# Substitutions in a minibinder against an actinomycete single-stranded DNA-binding protein

Target, single-stranded DNA-binding protein from Actinomycetes: MIFNFTIEGNIAAEPRLGRTKNGHLVCAIRLLHNTRYRNAQGAWVEGRTVAVDVTCWRDLAERVAALHKGDTVIAELAEDLMIDTSGRYPTLTGTARTLALSMRWHGATSHRHAPAQADAHHHEIAVTGGYPTGQPTPDEIAEAQAAQMAPVA

Starting binder: GDDEEDELKKTAAFLMYVVVIAAVAKAAGKDVDFRADPNGFGFRDFLRFLDRNGLSDAFRDYLRTPDRLRRFRDVMRRFGDDDRDFRDYLRRNQ

Co-folded model of the target and the binder:
């Protein structure tokens, strides 16, 4: 069985690369999917905003950590989805099968392997002891949600 | 504001549909690709998606668990039209 859920969104905050207790690379990002719709008067109005916390693992985590706040991406999520409606902003969490830059607003360059970069906003956390077995904690997800809930837009 | 709160409630319903589709697809052992515009994807669209993918029976079985039914109903009550459509569904599928 293969389940996929696909959503396009903007990265809400600078990605941070981390490691689990077992040393596995992980990067969690929050995507914001904003919608617009045409009302009964024919005017375009702001619609729903969907917040999705996406966990990326291993090589994908490292590549995603090189992206920036505001980048538009398409995420393909696996079936381990969870919803949290207890806070102000309902949030979906899931694991990325893959993630792609969306060229809807900006172009991209194709590479077989991105060169190593000395980008100041990316830094590897060499030891992240205390991460549970390869999944972000609810506290890590809640912190990402809180950062997204700040008046960004 | 009140408009933002209303949109947050509609978002909760959409995310519930996504989570439930994942669960019933897994239970039915069916391959499913789901992508939808959160705007305009209501309970009727959710039911059409289930039917198109042969998941209608799995959803009925999913709701036989009281906690799942309660949680689903609680979310549906946040939307007027979705709640009415959901109540109609329950009546038809006793």
């Amino acid at each position: 069985m293969i389940f996929n859920f696909t959503i396009e969104g903007n990265i809400a905050a600078e990605p941070r690369l981390g490691r689990t207790k077992n040393g596995h690379l992980v990067c969690a990002i929050r995507l914001l999917h904003n919608t617009r719709y045409r009302n009964a008067q024919g005017a375009w109005v702001e619609g729903r905003t969907v917040a999705v916390d996406v966990t990326c693992w291993r090589d994908l985590a490292e590549r995603v950590a090189a992206l920036h706040k505001g980048d538009t991406v398409i995420a393909e999520l696996a079936e381990d989805l969870m919803i949290d409606t207890s806070g102000r902003y309902p949030t979906l969490t899931g694991t990325a099968r893959t993630l792609a830059l969306s060229m809807r607003w900006h172009g991209a360059t194709s590479h077989r392997h991105a060169p190593a970069q000395a980008d100041a906003h990316h830094h590897e956390i060499a030891v992240t002891g205390g991460y549970p077995t390869g999944q972000p904690t609810p506290d890590e997800i809640a912190e990402a949600q809180a950062a997204q809930m700040a008046p960004v837009a | 504001g009140d408009d933002e709160e209303d949109e947050l409630k509609k978002t909760a319903a959409f995310l519930m549909y996504v989570v439930v589709i994942a669960a019933v697809a897994k239970a039915a052992g069916k391959d499913v690709d789901f992508r939808a515009d959160p705007n305009g994807f209501g309970f009727r669209d959710f039911l059409r998606f289930l039917d198109r993918n042969g998941l209608s029976d799995a959803f009925r079985d999913y709701l036989r668990t009281p906690d799942r039914l309660r949680r689903f109903r609680d979310v549906m009550r946040r939307f007027g039209d979705d709640d009415r459509d959901f109540r109609d569904y329950l009546r038809r599928n006793q």

All structures and outcomes here come from computational prediction, and no binding has been measured.

## L8V, G42D and V75F

Our calculations indicate that L8V, G42D and V75F together strongly favor complex formation. In the binder's first helix, Val8 keeps the contacts Leu8 had with target Tyr89 and Pro90 but loses Arg88. Binder loop position 42 has no lasting target contact as Gly or Asp. In the fourth helix, Phe75 reaches target Ile83, which Val75 did not, and binder Phe79 now meets target Thr85. Added nonpolar packing may explain the gain, although no substitution is isolated. This variant becomes the template for further substitutions.

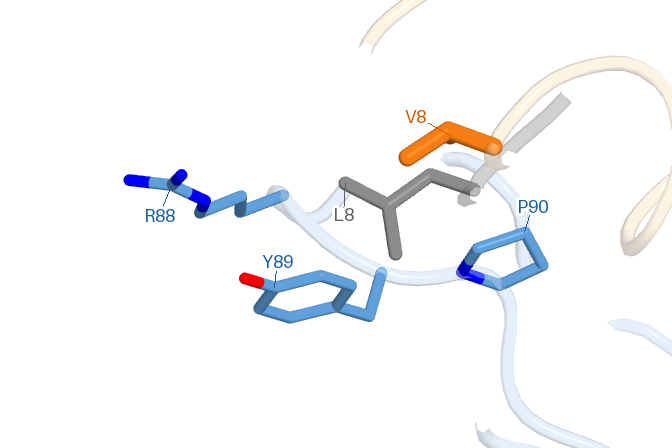
L8V beside target Arg88, Tyr89 and Pro90, with the old side chain in gray, the new one in orange and target residues in blue. These views use one predicted model apiece and draw its polar contacts as dashes; the text follows the consensus of the predictions, so the two can differ.

## K10P and F79L

In the K10P/F79L variant, predicted recognition of the target is poorer. Pro10 removes the like-charge pairing of binder Lys10 with target Arg48, but also their packing, and proline tends to distort a helix. Leu79 loses the contact Phe79 made with target Thr85. Binder Glu4 and Val8 also let go of target Tyr89, and binder Glu7 loses its salt bridge to Arg48. Either substitution could be responsible, and neither is kept.

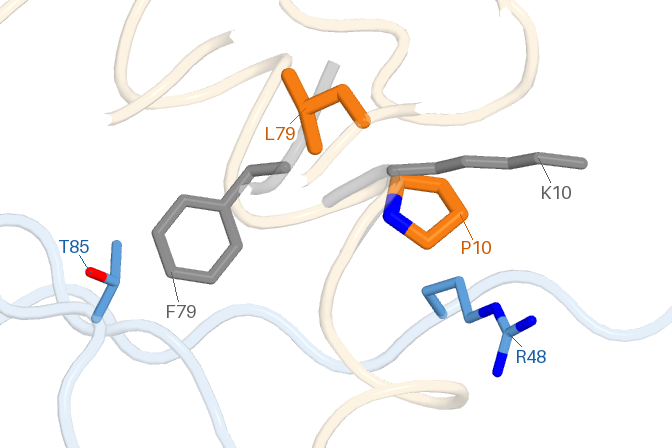
K10P and F79L with target Arg48 and Thr85.

## L15N

Our model estimates that L15N diminishes binding. Leu15, in the binder's first helix, rests against target Ile83, Pro90, Thr91 and Leu92, whereas Asn15 retains only Ile83 and Leu92. A polar amide probably suits this largely hydrophobic patch poorly. Binder Ala36 gains contacts with target Phe5, Thr6 and Ile7, but the Glu4 hydrogen bond and Glu7 salt bridge to the target disappear. The template keeps Leu15.

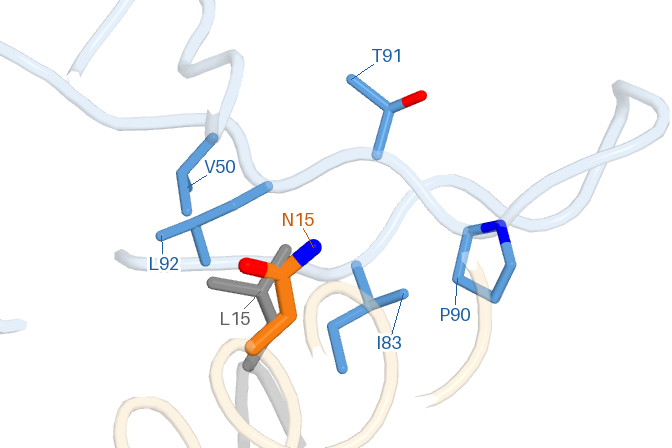
L15N among target Val50, Ile83, Pro90, Thr91 and Leu92.

## E7A, D31K and V32D

Calculations indicate that E7A, D31K and V32D together strongly disfavor complex formation. The variant has no reliably predicted placement, so only the old contacts can guide interpretation. Binder Glu7 forms a salt bridge with target Arg48, and Asp31 hydrogen-bonds to the backbone of target Ile2. Binder Val32 pairs its backbone with target Ile2 and Asn4 while lying against Phe3. Aspartate is a poor strand former and costly to bury, making V32D a plausible but unproven cause. All three are discarded.

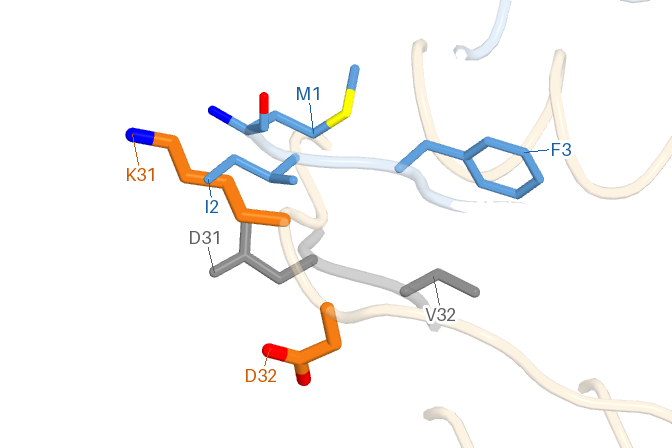
V32D and D31K near target Met1, Ile2 and Phe3, with the variant superimposed on the template's pose.

## T65N

With T65N, predicted recognition of the target is better. This binder loop position makes no persistent target contact as Thr or Asn, so the contacts do not explain the gain. An effect on the binder's own conformation is possible. The variant becomes the template.

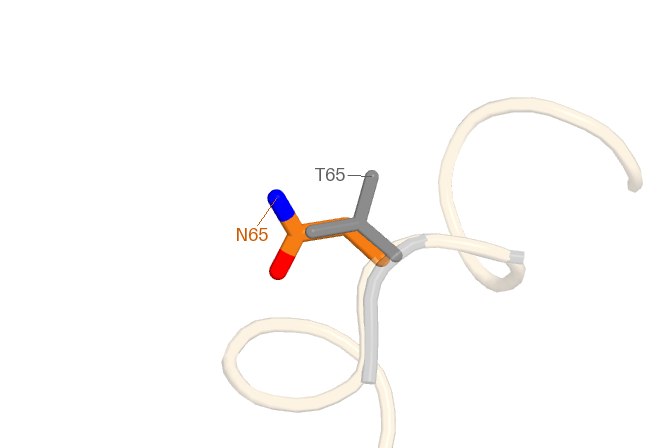
T65N, with no target residue near enough to be drawn.

## D33S and D67R

Our model estimates that D33S with D67R leaves binding essentially unchanged. On the binder's strand, Asp33 hydrogen-bonds to target Asn4, which the shorter Ser33 only grazes. Position 67, in the binder's fourth helix, stays clear of the target with either charge. The Asp33 hydrogen bond appears dispensable, and the template stays as it is.

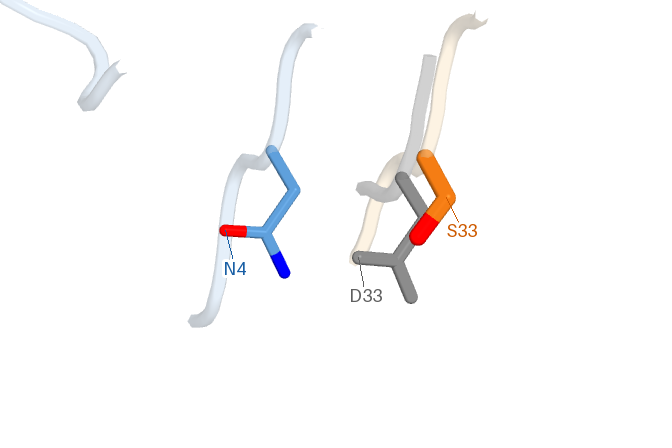
D33S beside target Asn4.

## E7M and F75M

Our calculations indicate that E7M with F75M disfavors complex formation. Binder Met7 trades the salt bridge to target Arg48 for packing against Gly47 and Arg48. Where binder Phe75 sits against target Ile83 and Thr85, Met75 only brushes them. A flexible chain may cover that surface less well than a flat ring, but the lost charge pair could also contribute. Neither substitution is carried forward.

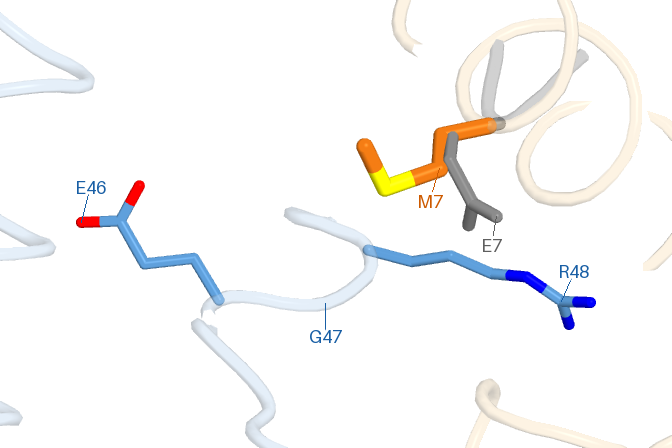
E7M near target Glu46, Gly47 and Arg48.

## A12V, L15N and D33W

In the A12V/L15N/D33W variant, predicted recognition is poorer. Binder Val12 touches target Pro90 as Ala12 did, and Trp33 replaces the hydrogen bond to target Asn4 with packing. Asn15 keeps target Ile83 and Leu92 but gives up Val50, Pro90 and Thr91. Binder Phe75 and Phe79 also separate from target Ile83 and Thr85, respectively. L15N was unfavorable alone and may account for this result, leaving the other two effects unresolved. The template is retained.

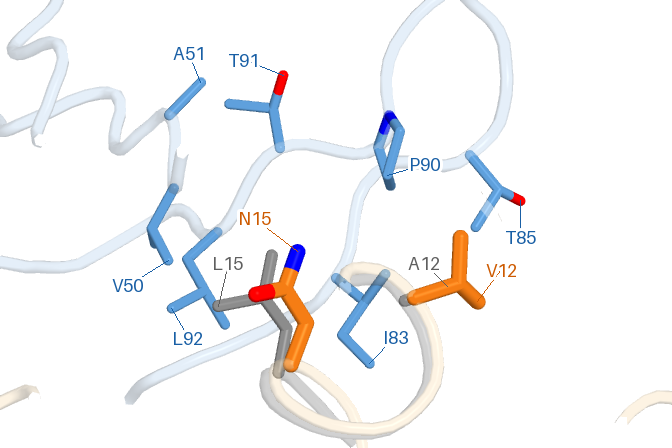
L15N and A12V near target Val50, Ile83, Pro90 and Leu92.

## R35N, P38I and N39L

Our model estimates that R35N, P38I and N39L together sharply diminish binding. In the loop after the binder's strand, Pro38 nestles against target His33, Thr35 and Val50, and its backbone hydrogen-bonds to Arg48. Ile38 holds none of these contacts. Binder Leu39 exchanges the hydrogen bond from Asn39 to target Thr35 for packing on Thr35 and Tyr37, while position 35 is marginal as Arg or Asn. Proline's rigidity may position this loop, though that is not tested separately. The set is dropped.

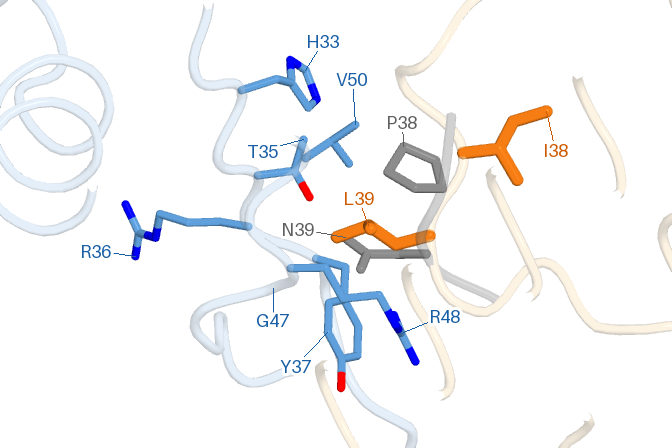
N39L and P38I near target His33, Thr35, Tyr37, Arg48 and Val50.

## V19M

Calculations indicate that V19M strongly disfavors complex formation. In the binder's first helix, Val19 and Met19 both contact target Leu81, Met82 and Ile83, so the identity of the neighbors does not explain the loss. The longer methionine may crowd a space that fits compact valine. Val19 stays in the template.

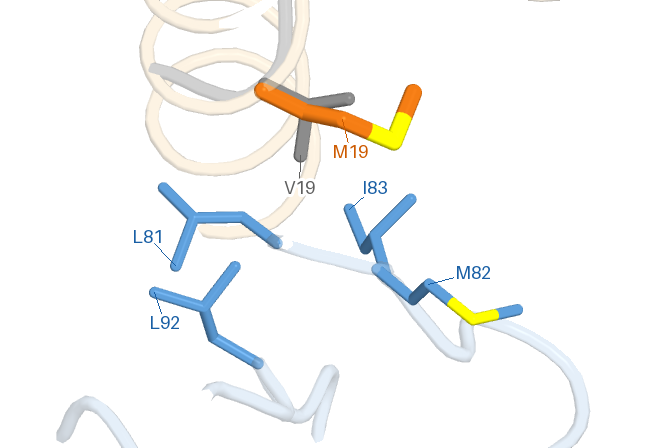
V19M against target Leu81, Met82, Ile83 and Leu92.

## D33S

With D33S alone, predicted recognition is intact. Binder Ser33 again gives up the hydrogen bond to target Asn4 and makes only glancing contact. This strand probably relies more on backbone pairing than on that side chain. With no clear gain, the template keeps Asp33.

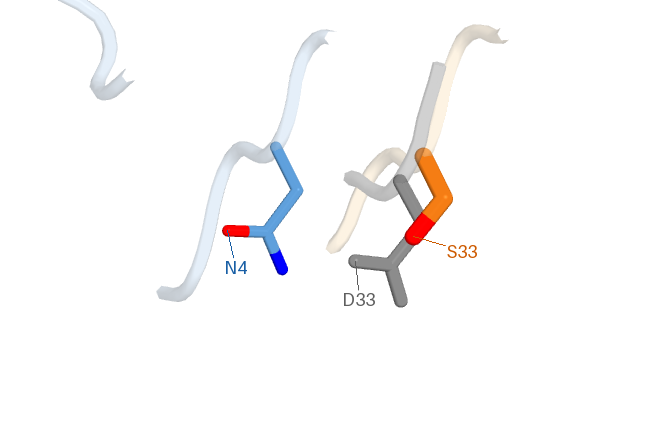
D33S next to target Asn4.

## K30I, D33S and D42G

Our model estimates that K30I, D33S and D42G together make little difference to binding. Binder Lys30 skims target Met1 and Ile2, and Ile30 skims only Met1, while neighboring Asp31 gains packing on Ile2. Ser33 again loses the hydrogen bond to target Asn4, and binder position 42 remains unengaged. Restoring Gly42 without an evident cost suggests that G42D contributed little earlier. The template is unchanged.

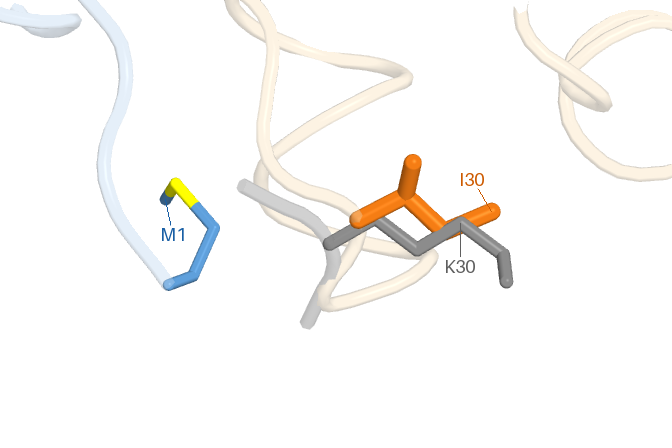
K30I beside target Met1.

## F41W and D67R

Our calculations indicate that F41W with D67R favors complex formation. Neither binder loop position 41 nor helix position 67 consistently touches the target, before or after, but contacts shift along the binder's first helix. Glu4 and Glu7 now lie against target Tyr37, and Val8 against target Arg48. The Glu4 hydrogen bond to target Tyr89 and the Glu7 salt bridge disappear, as does the like-charge pairing of binder Lys10 with Arg48.

The benefit therefore seems indirect. D67R was neutral alongside D33S, which points toward Trp41, but F41W is not tested alone. Both substitutions enter the template.

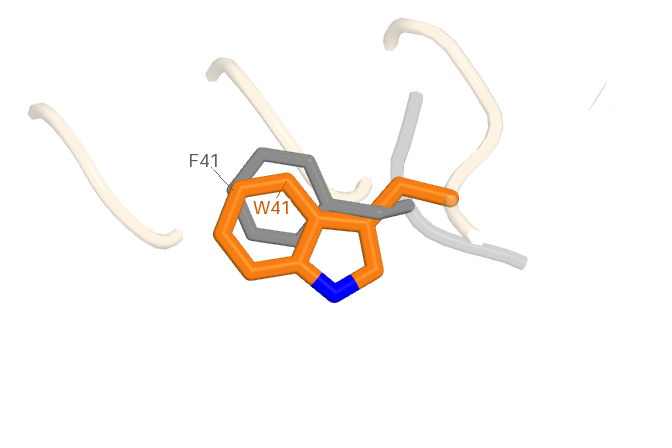
F41W, with no target residue within drawing range.

## A25V, K26Y and R35Q

In the A25V/K26Y/R35Q variant, predicted recognition is much poorer. Near the end of the binder's first helix, Val25 presses on target Ile2 and Phe3, where Ala25 only grazed Met1 and Phe3. Tyr26 contacts target Glu79 in place of Met1, and Gln35 loosens the packing Arg35 had with target Thr6. Further along the interface, binder Glu4, Thr11 and Met16 lose target Tyr37, Thr35 and Ile83, although other contacts form. Extra bulk may displace the helix, but the causes cannot be separated. None is kept.

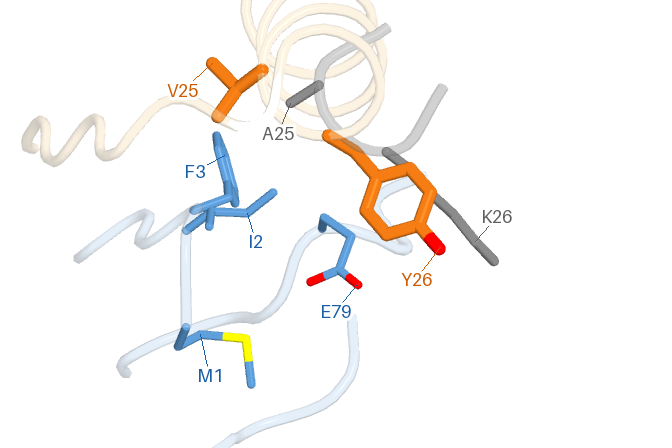
A25V and K26Y near target Met1, Ile2, Phe3 and Glu79.

## L15S and F79H

Our model estimates that L15S with F79H greatly diminishes binding. Binder Leu15 contacts target Val50, Pro90 and Leu92, whereas small, polar Ser15 touches only Ile83. Binder Phe79 spans target Thr85, Arg88, Tyr89 and Pro90, of which His79 retains only Pro90. Binder Phe14 and Val18 pick up Val50 and Leu92, apparently without making up for the lost hydrophobic packing. The template is retained.

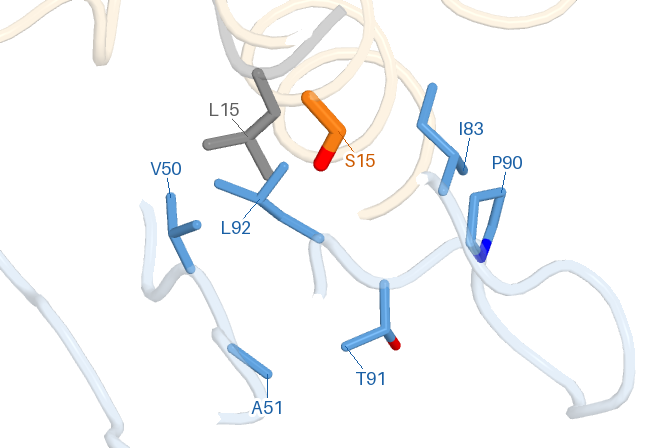
L15S among target Val50, Ile83, Pro90 and Leu92.

## What the predictions favor for this target

The best design carries L8V, F41W, G42D, T65N, D67R and V75F. It is predicted to bind far better than the starting binder, with a confidently modelled interface.

Final binder: GDDEEDEVKKTAAFLMYVVVIAAVAKAAGKDVDFRADPNGWDFRDFLRFLDRNGLSDAFRDYLRNPRRLRRFRDFMRRFGDDDRDFRDYLRRNQ

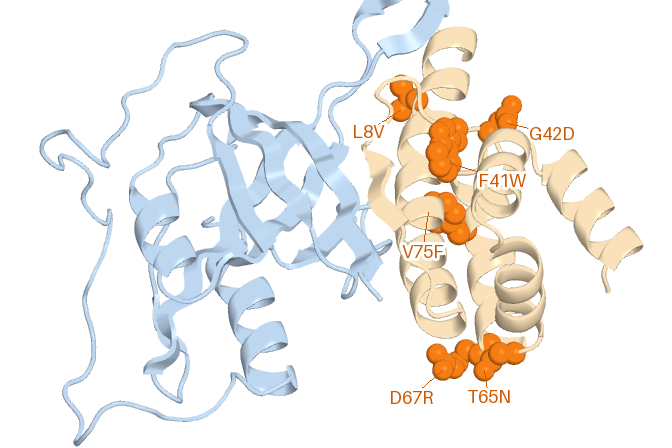
The final complex, with the target in pale blue, the binder in pale orange and side chains that differ from the start as orange spheres.

The predictions favor a binder that pairs with the target's first strand and covers the adjacent hydrophobic surface. Binder Val32, Phe34 and Ala36 make backbone hydrogen bonds to target Ile2, Asn4 and Thr6, and set nonpolar side chains against Phe3, Phe5 and Ile7. In the binder's first helix, Phe14 and Val18 cover target Phe5. The clearest preferences are for hydrophobic Leu15 against target Val50, Pro90 and Leu92, and compact Val19 against target Leu81, Met82 and Ile83.

Aromatic binder residues at 75 and 79 appear to suit the target stretch from Ile83 to Pro90, where binder Arg71 and Arg78 add hydrogen bonds to the backbone. Proline seems preferable at binder position 38. The evidence at 38, 75 and 79 comes only from combined substitutions.

The model argues against a polar residue at binder position 15 and a longer chain at 19. More tentatively, it disfavors charge at 32, proline at 10 and added bulk at 25 and 26. The Asp33 hydrogen bond and Glu7 salt bridge appear expendable, while binder positions without direct contact, such as 65, can still improve predicted binding.